# Side-chain swaps in a nanobody against a DUF3489 protein

The target is a DUF3489 domain-containing protein.

Target sequence: MPPRNPTQDELLALLDKLPCGGTAQELVTGLACSGTKLKQLLVPLIVAGEVFSEPIRHPATGKPTNVFKRKRND

Starting nanobody, numbered sequentially along the chain: DVQLQASGGGSVQAGGSLRLSCVASQNIRDDDIAGWYRQVPGSQRERVALIAFDISHYAGSVEGRFTISRDNAKNSIYLQMNNLKPEDSAVYYCRAQIYGDYWGQGTQVTVSS

Backbone model:
Amino acid sequence: MPPRNPTQDELLALLDKLPCGGTAQELVTGLACSGTKLKQLLVPLIVAGEVFSEPIRHPATGKPTNVFKRKRND
Amino acid sequence: DVQLQASGGGSVQAGGSLRLSCVASQNIRDDDIAGWYRQVPGSQRERVALIAFDISHYAGSVEGRFTISRDNAKNSIYLQMNNLKPEDSAVYYCRAQIYGDYWGQGTQVTVSS
Repeated sequence: MPPRNPTQDELLALLDKLPCGGTAQELVTGLACSGTKLKQLLVPLIVAGEVFSEPIRHPATGKPTNVFKRKRND
Repeated sequence: DVQLQASGGGSVQAGGSLRLSCVASQNIRDDDIAGWYRQVPGSQRERVALIAFDISHYAGSVEGRFTISRDNAKNSIYLQMNNLKPEDSAVYYCRAQIYGDYWGQGTQVTVSS
């Protein structure tokens, strides 16, 4: 089945529901898109300062990983 | 604690090339965000290039002339700077988000007309 082609607004809306952020794989799953498409949406948002990353220890594997979070102005 | 060591700066004539290197004391992962910044005295530090995953982004003033790259086997980030102009003269800093947000100490680039 072909992956969806989500927009940056859809990615931002997903991140709004994830106050602790999401890993790249979690965002791929949530958007039902390819990893390549997710990266194409994410990098411009990181450049713009709308999205940032935070390192965590992955709860399932114990290995370090990055979560991506939407910048909040509160 | 992560250490970033920047090197490769120097003096060059306009039109010349330099290659900057930044070696990290820990592994750099594909989803780590890394970049090169530059600062002229009296100005804010500006982003020159950013790399995350397999995607690179450049400031408009350097696009087409500069190339950021990463060699994970060497824990290194590079900036190839071609067709250098006097306005590229600055201290260049690498930045990497590897279990935290870290900066190199800077390397001076001076381009003479």

Nothing here is measured in the laboratory; the structures and binding effects are all computed predictions.

## 1. Y58E

The first swap puts glutamate in place of the binder's Y58, a CDR2 tyrosine with no lasting target contact. In silico, affinity improves over the starting design, and this mutant becomes the current lead. E58 also stays clear of the target, although binder D31 now rests against target F68. No contact at the swapped position explains the gain.

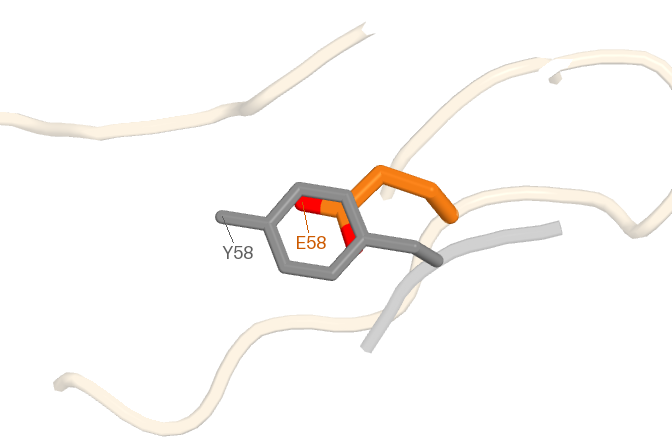
Y58E, with the old side chain gray and the new one orange; target residues, blue in close-ups, are too distant to appear. These views use one predicted model apiece and draw its polar contacts as dashes; some don't hold up in repeat predictions, and the text doesn't count them.

## 2. H57M

Binder H57, in CDR2, lies against V47 in a target helix and is swapped for flexible methionine. The prediction flags a large affinity loss relative to the current lead. M57 touches target V43, P44 and V47, while binder D31 leaves target F68. Wider contact evidently does not compensate, perhaps because a flat, rigid ring suits this surface better.

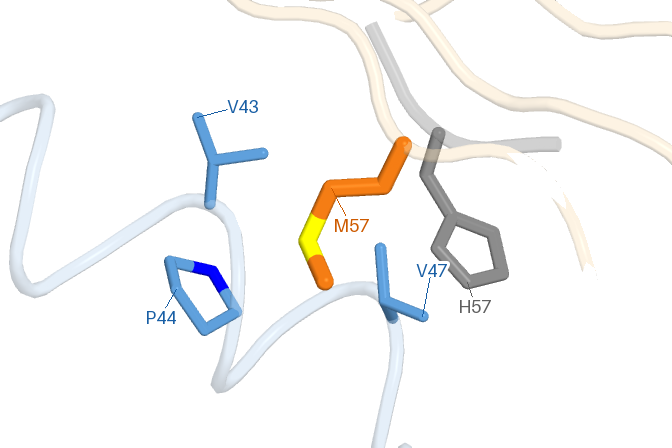
H57M beside target V43, P44 and V47.

## 3. Y99Q

In CDR3, binder Y99 rests on target P64 and is replaced by glutamine. Carrying Y99Q, the binder is predicted to bind better than the current lead, so the swap joins Y58E. Q99 still meets P64, although binder D31 loses its contact with target F68. A slimmer, polar side chain apparently suffices beside this proline, but the contacts leave the improvement unexplained.

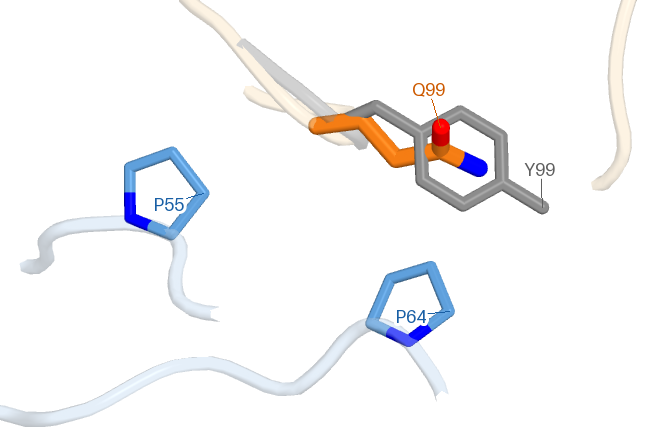
Y99Q with target P55 and P64.

## 4. I55T

Binder I55, in CDR2, sits against the target's helical residues K39 and V43. Threonine keeps its branching but is smaller and more polar. With I55T, computed binding comes out far weaker than for the current lead. T55 retains V43 and loses K39, suggesting that isoleucine's extra hydrocarbon matters for covering the nonpolar stem of that lysine.

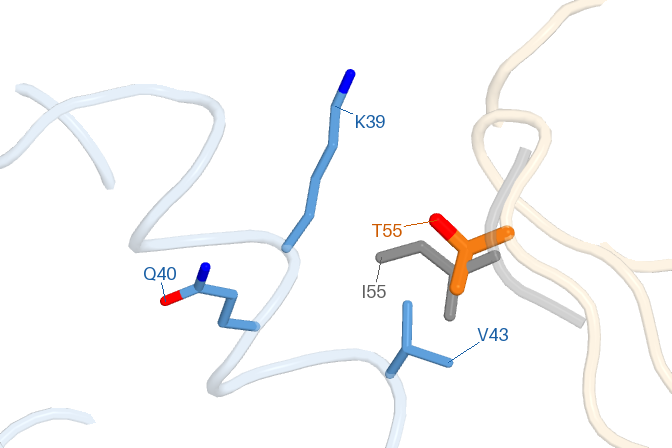
I55T near target K39, Q40 and V43.

## 5. F53M

The ring of binder F53, in CDR2, nestles among target A24, K39, L42 and F68. Methionine takes its place. Modelled affinity falls far below that of the current lead, and the mutant cannot be placed reliably on the target. Hydrophobicity alone seems insufficient; this pocket probably depends on the shape of the phenyl ring.

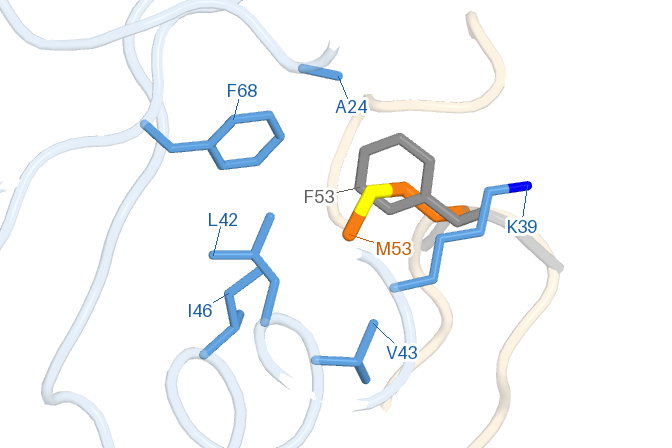
F53M amid target A24, K39, L42, V43, I46 and F68.

## 6. I55W

Tryptophan replaces binder I55, bringing a bulky double ring to the position that meets target K39 and V43. The calculation points to a large loss of affinity against the current lead. No dependable bound arrangement emerges. A plausible reason is that tryptophan is too large to sit so close to the helix.

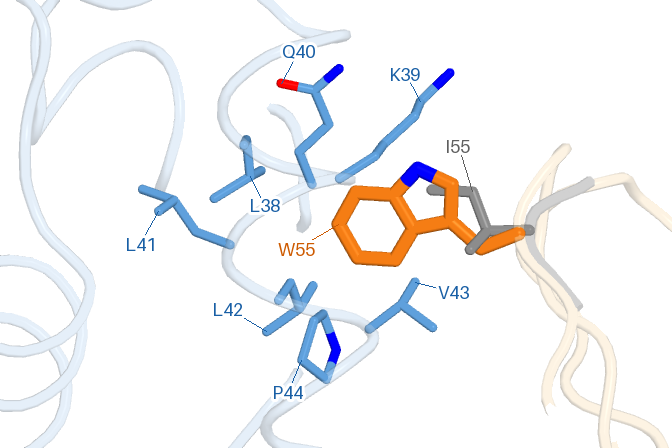
I55W laid onto the earlier design's pose, with target residues L38 through P44.

## 7. R29A and A52V

Binder R29, in CDR1, by now only grazes target P64 and T65, and A52, in CDR2, just reaches target V43. They become alanine and valine, respectively. Carrying both swaps, the binder is expected to bind better than the current lead, and both are kept alongside Y58E and Y99Q.

A29 has no persistent contact, whereas V52 settles against V43. Closer nonpolar packing may be the reason, but neither swap is tested alone, so the credit cannot be divided.

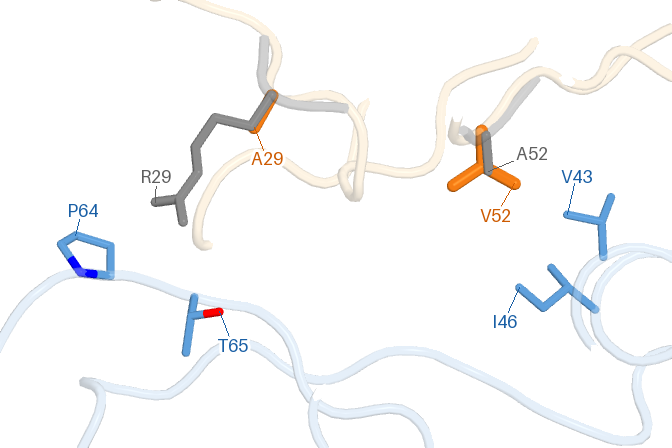
R29A and A52V with target V43, I46, P64 and T65.

## 8. I55F and H57W

This mutant enlarges binder I55, which touches target K39 and V43, and binder H57, which touches target V47. With I55F and H57W, predicted binding is far weaker than for the current lead. F55 keeps the old partners and adds target Q40, while W57 stays on V47. Crowding is possible, but this pair alone cannot show which swap is responsible.

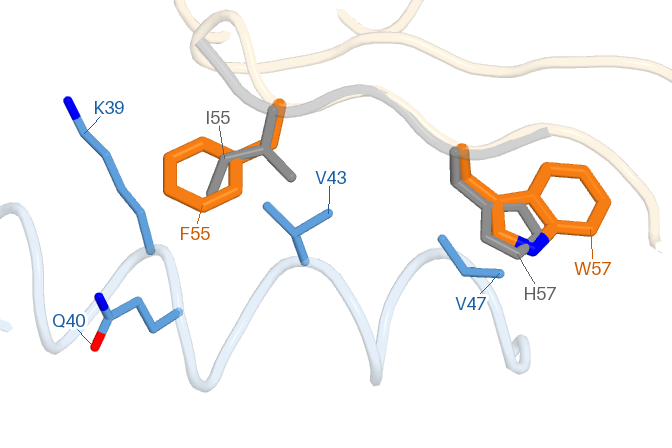
I55F and H57W along target K39, Q40, V43 and V47.

## 9. H57W

Here tryptophan replaces binder H57, against target V47, with no other change. In silico, affinity is on par with the current lead, which keeps its histidine. W57 still lies on V47, consistent with a site that accepts aromatic rings more readily than methionine. The previous loss therefore probably stems from I55F, alone or in combination with the larger neighbor.

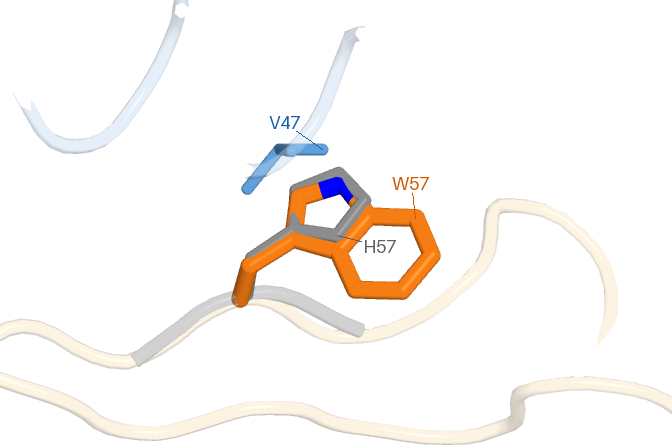
H57W next to target V47.

## 10. D31L and D54E

Binder D31, in CDR1, hydrogen-bonds to the target's strand residue N66 through both backbone and side chain, and in the current lead it leans on N66 and F68. It becomes leucine, while binder D54, a CDR2 residue without a regular partner, becomes glutamate. The pair is flagged for a large predicted loss of affinity.

Neither new residue holds the target. Binder V52 gains target I46 and binder Q97 bonds to the backbone of target S53, but binder F53 and I55 lose target A24 and K39, respectively. The missing bonds to N66 are a likely cause.

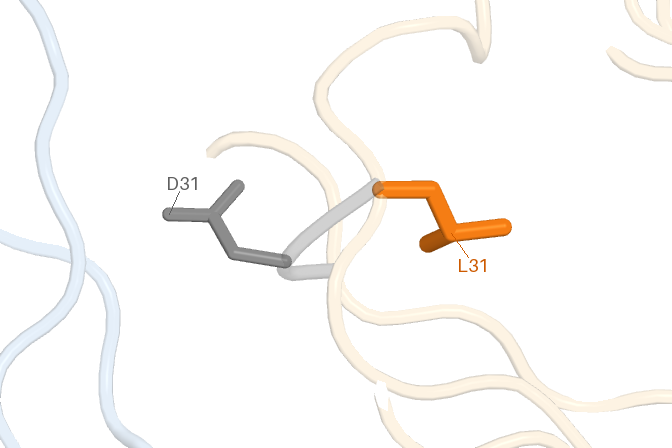
D31L, with the old binder laid onto the new pose and no target residue near enough to draw.

## 11. F53W and G100M

Tryptophan replaces binder F53 among target A24, K39, L42 and F68, and methionine replaces G100, a CDR3 residue that brushes target P55. Carrying these swaps, the binder is modelled to bind far worse than the current lead.

W53 trades target A24 for V43, M100 still only skims P55, and binder Q99 loses target P64. The larger ring may fit poorly, or losing glycine may distort CDR3; the two effects are not separated.

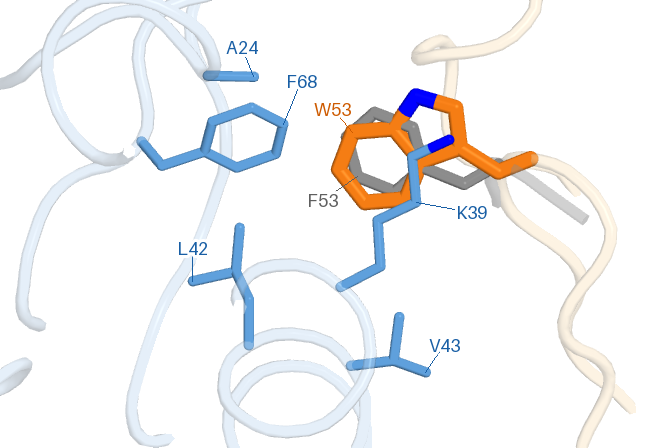
F53W among target A24, K39, L42, V43 and F68.

## 12. L50P

Binder L50, in CDR2, makes only glancing contact with target I46 and V47 and is swapped for proline. With L50P, computed binding comes out much weaker than for the current lead. P50 rests on V47, so the contacts offer little explanation. Proline restricts the backbone and lacks an amide hydrogen, which may disturb the support for CDR2.

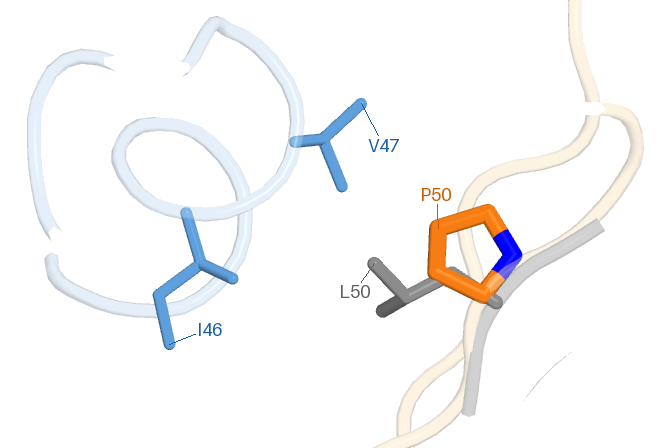
L50P beside target I46 and V47.

## 13. V52I and F53E

Binder V52, on target V43, grows to isoleucine, and binder F53, among target A24, K39, L42 and F68, becomes glutamate. In silico, affinity declines steeply relative to the current lead.

The binder shifts. E53 forms a salt bridge with K39 but loses the rest of the pocket, and I52 meets K39 and V43. Binder I33, L50 and I55 find new contacts, while D31 loses its hold on target N66. The charge pair seems a poor substitute for a buried ring.

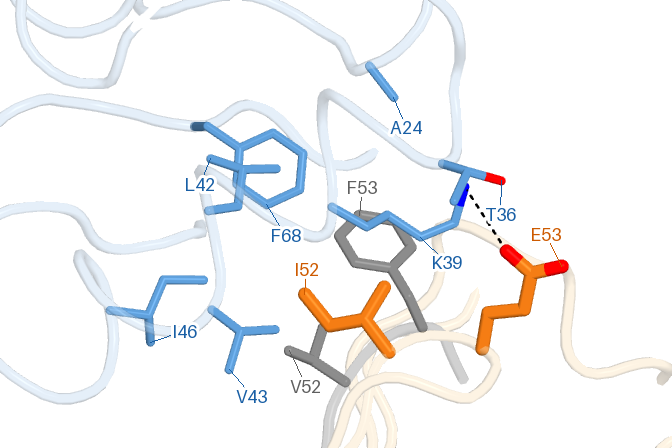
V52I and F53E with target A24, T36, K39, L42, V43, I46 and F68.

## 14. D31L

Leucine again replaces binder D31, the partner of target N66 and F68, this time with D54 unchanged. The prediction signals a large affinity loss against the current lead.

L31 makes no stable contact. As before, binder V52 gains target I46, while binder F53 and I55 lose target A24 and K39. D31L is thus enough to cause such a loss without D54E, probably because the bonds to N66 also help seat CDR2.

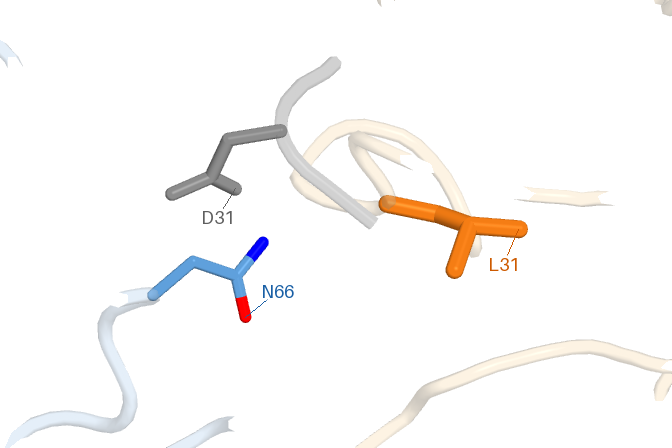
D31L near target N66, with the old binder laid onto the new pose.

## 15. D31K

Lysine brings a longer chain and the opposite charge to binder position 31, where aspartate bonds to target N66. Carrying D31K, the binder is predicted to bind far worse than the current lead, and its placement on the target is uncertain. Polarity alone appears inadequate, since lysine cannot reproduce aspartate's short reach or accept hydrogen bonds through its charged tip.

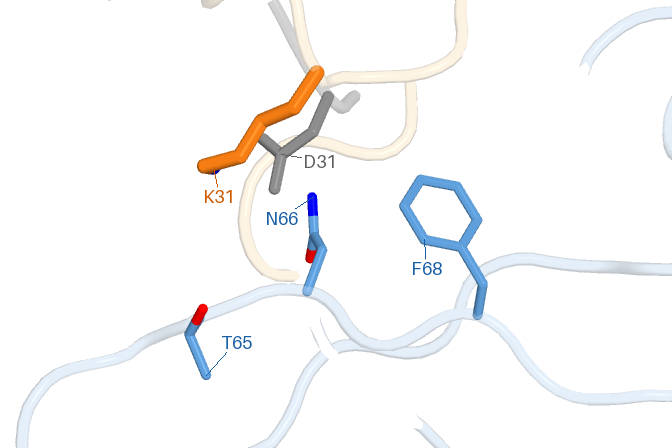
D31K with target T65, N66 and F68.

## 16. V52I

Binder V52, which rests on target V43, becomes isoleucine as a single swap. With V52I, modelled binding is about equal to that of the current lead, and valine stays.

I52 keeps V43 and reaches target F68, while binder I33 loses target I46, changes that may offset each other. This tolerance points to F53E as the main source of the loss in mutant 13.

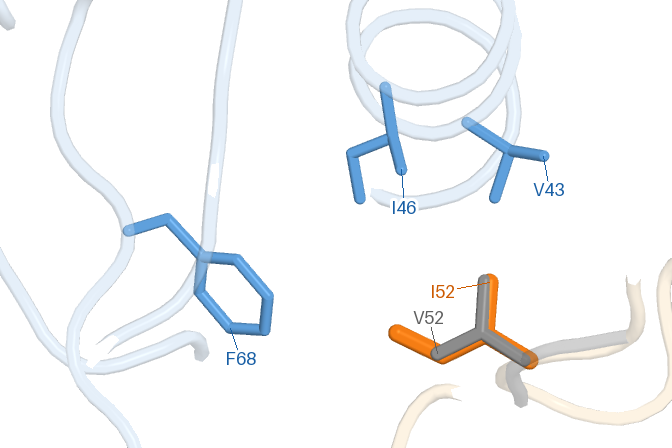
V52I beside target V43, I46 and F68.

## 17. F53A

Alanine removes the ring with which binder F53 contacts target A24, K39, L42 and F68. Computed affinity drops far below that of the current lead, and no trustworthy complex results. A methyl group presumably leaves the pocket unfilled, in keeping with the idea that it needs phenylalanine's size and shape.

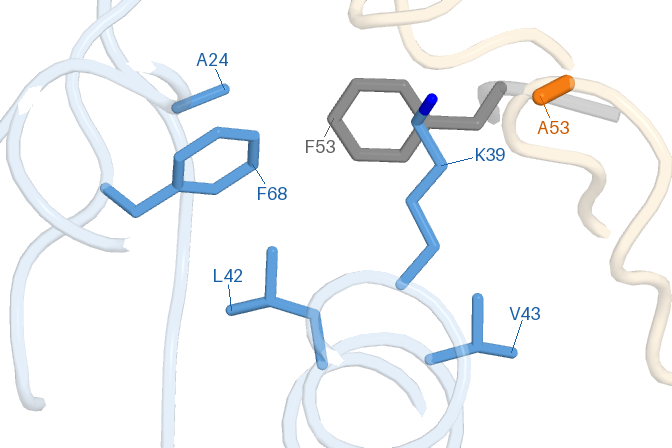
F53A amid target A24, K39, L42, V43 and F68.

## 18. D31T

Threonine, small and polar but uncharged, replaces binder D31 at target N66 and F68. The calculation flags a large loss of affinity relative to the current lead.

The binder moves, and T31 keeps no regular contact. Binder D32 and V52 gain target F68 and I46, respectively, while binder F53 and I55 lose target A24 and K39. A hydroxyl apparently cannot stand in for the carboxylate here.

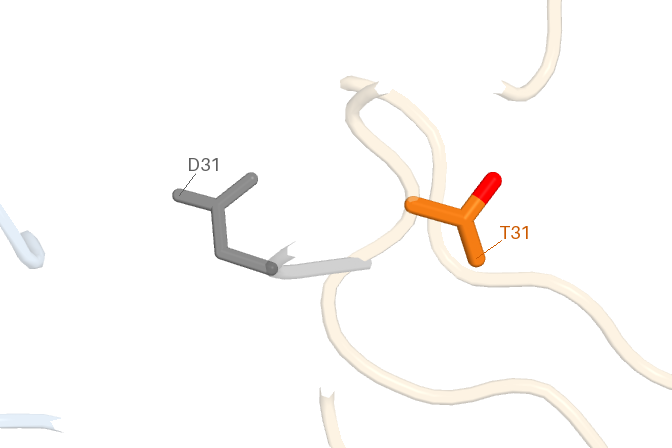
D31T, with the old binder laid onto the new pose and no target residue within drawing range.

## The final design and what the target wants

The best design is mutant 7, which carries R29A, A52V, Y58E and Y99Q. It is predicted to bind far better than the starting nanobody, and its interface is modelled with confidence.

Final sequence: DVQLQASGGGSVQAGGSLRLSCVASQNIADDDIAGWYRQVPGSQRERVALIVFDISHEAGSVEGRFTISRDNAKNSIYLQMNNLKPEDSAVYYCRAQIQGDYWGQGTQVTVSS

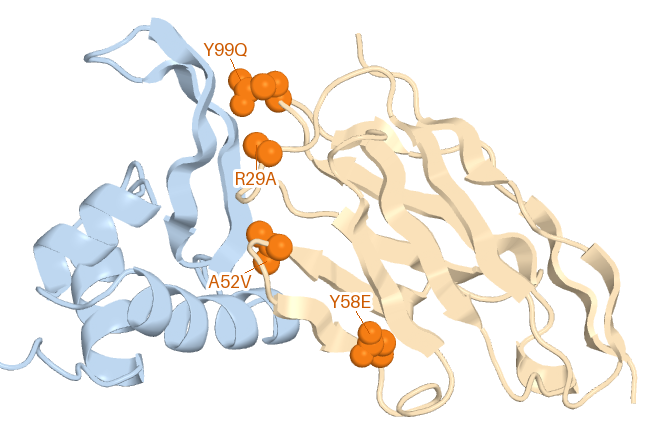
The whole final complex, with the target pale blue, the binder pale orange and the side chains that differ from the start as orange spheres.

Against the target's helical surface, the predictions favor closely sized nonpolar side chains: phenylalanine at binder position 53 for target A24, K39, L42 and nearby F68, isoleucine at 55 for target K39 and V43, and valine or isoleucine at 52 for V43. Histidine or tryptophan at 57 suits target V47. Binder I33 covers target I46, and framework R47 bonds to the backbone of target V47, though neither is varied.

Along the target's strands, they favor polar partners, above all aspartate at binder position 31 for target N66, which binder D32 also bonds. In the final model, binder Q97 hydrogen-bonds to target S53, and binder Q99 lies on target P64 while bonding to the backbone of T65.

The predictions argue against replacing binder D31 or F53, putting threonine or a large ring at 55, methionine at 57 or proline at 50. They favor preserving the fit of these positions over simply touching more of the target.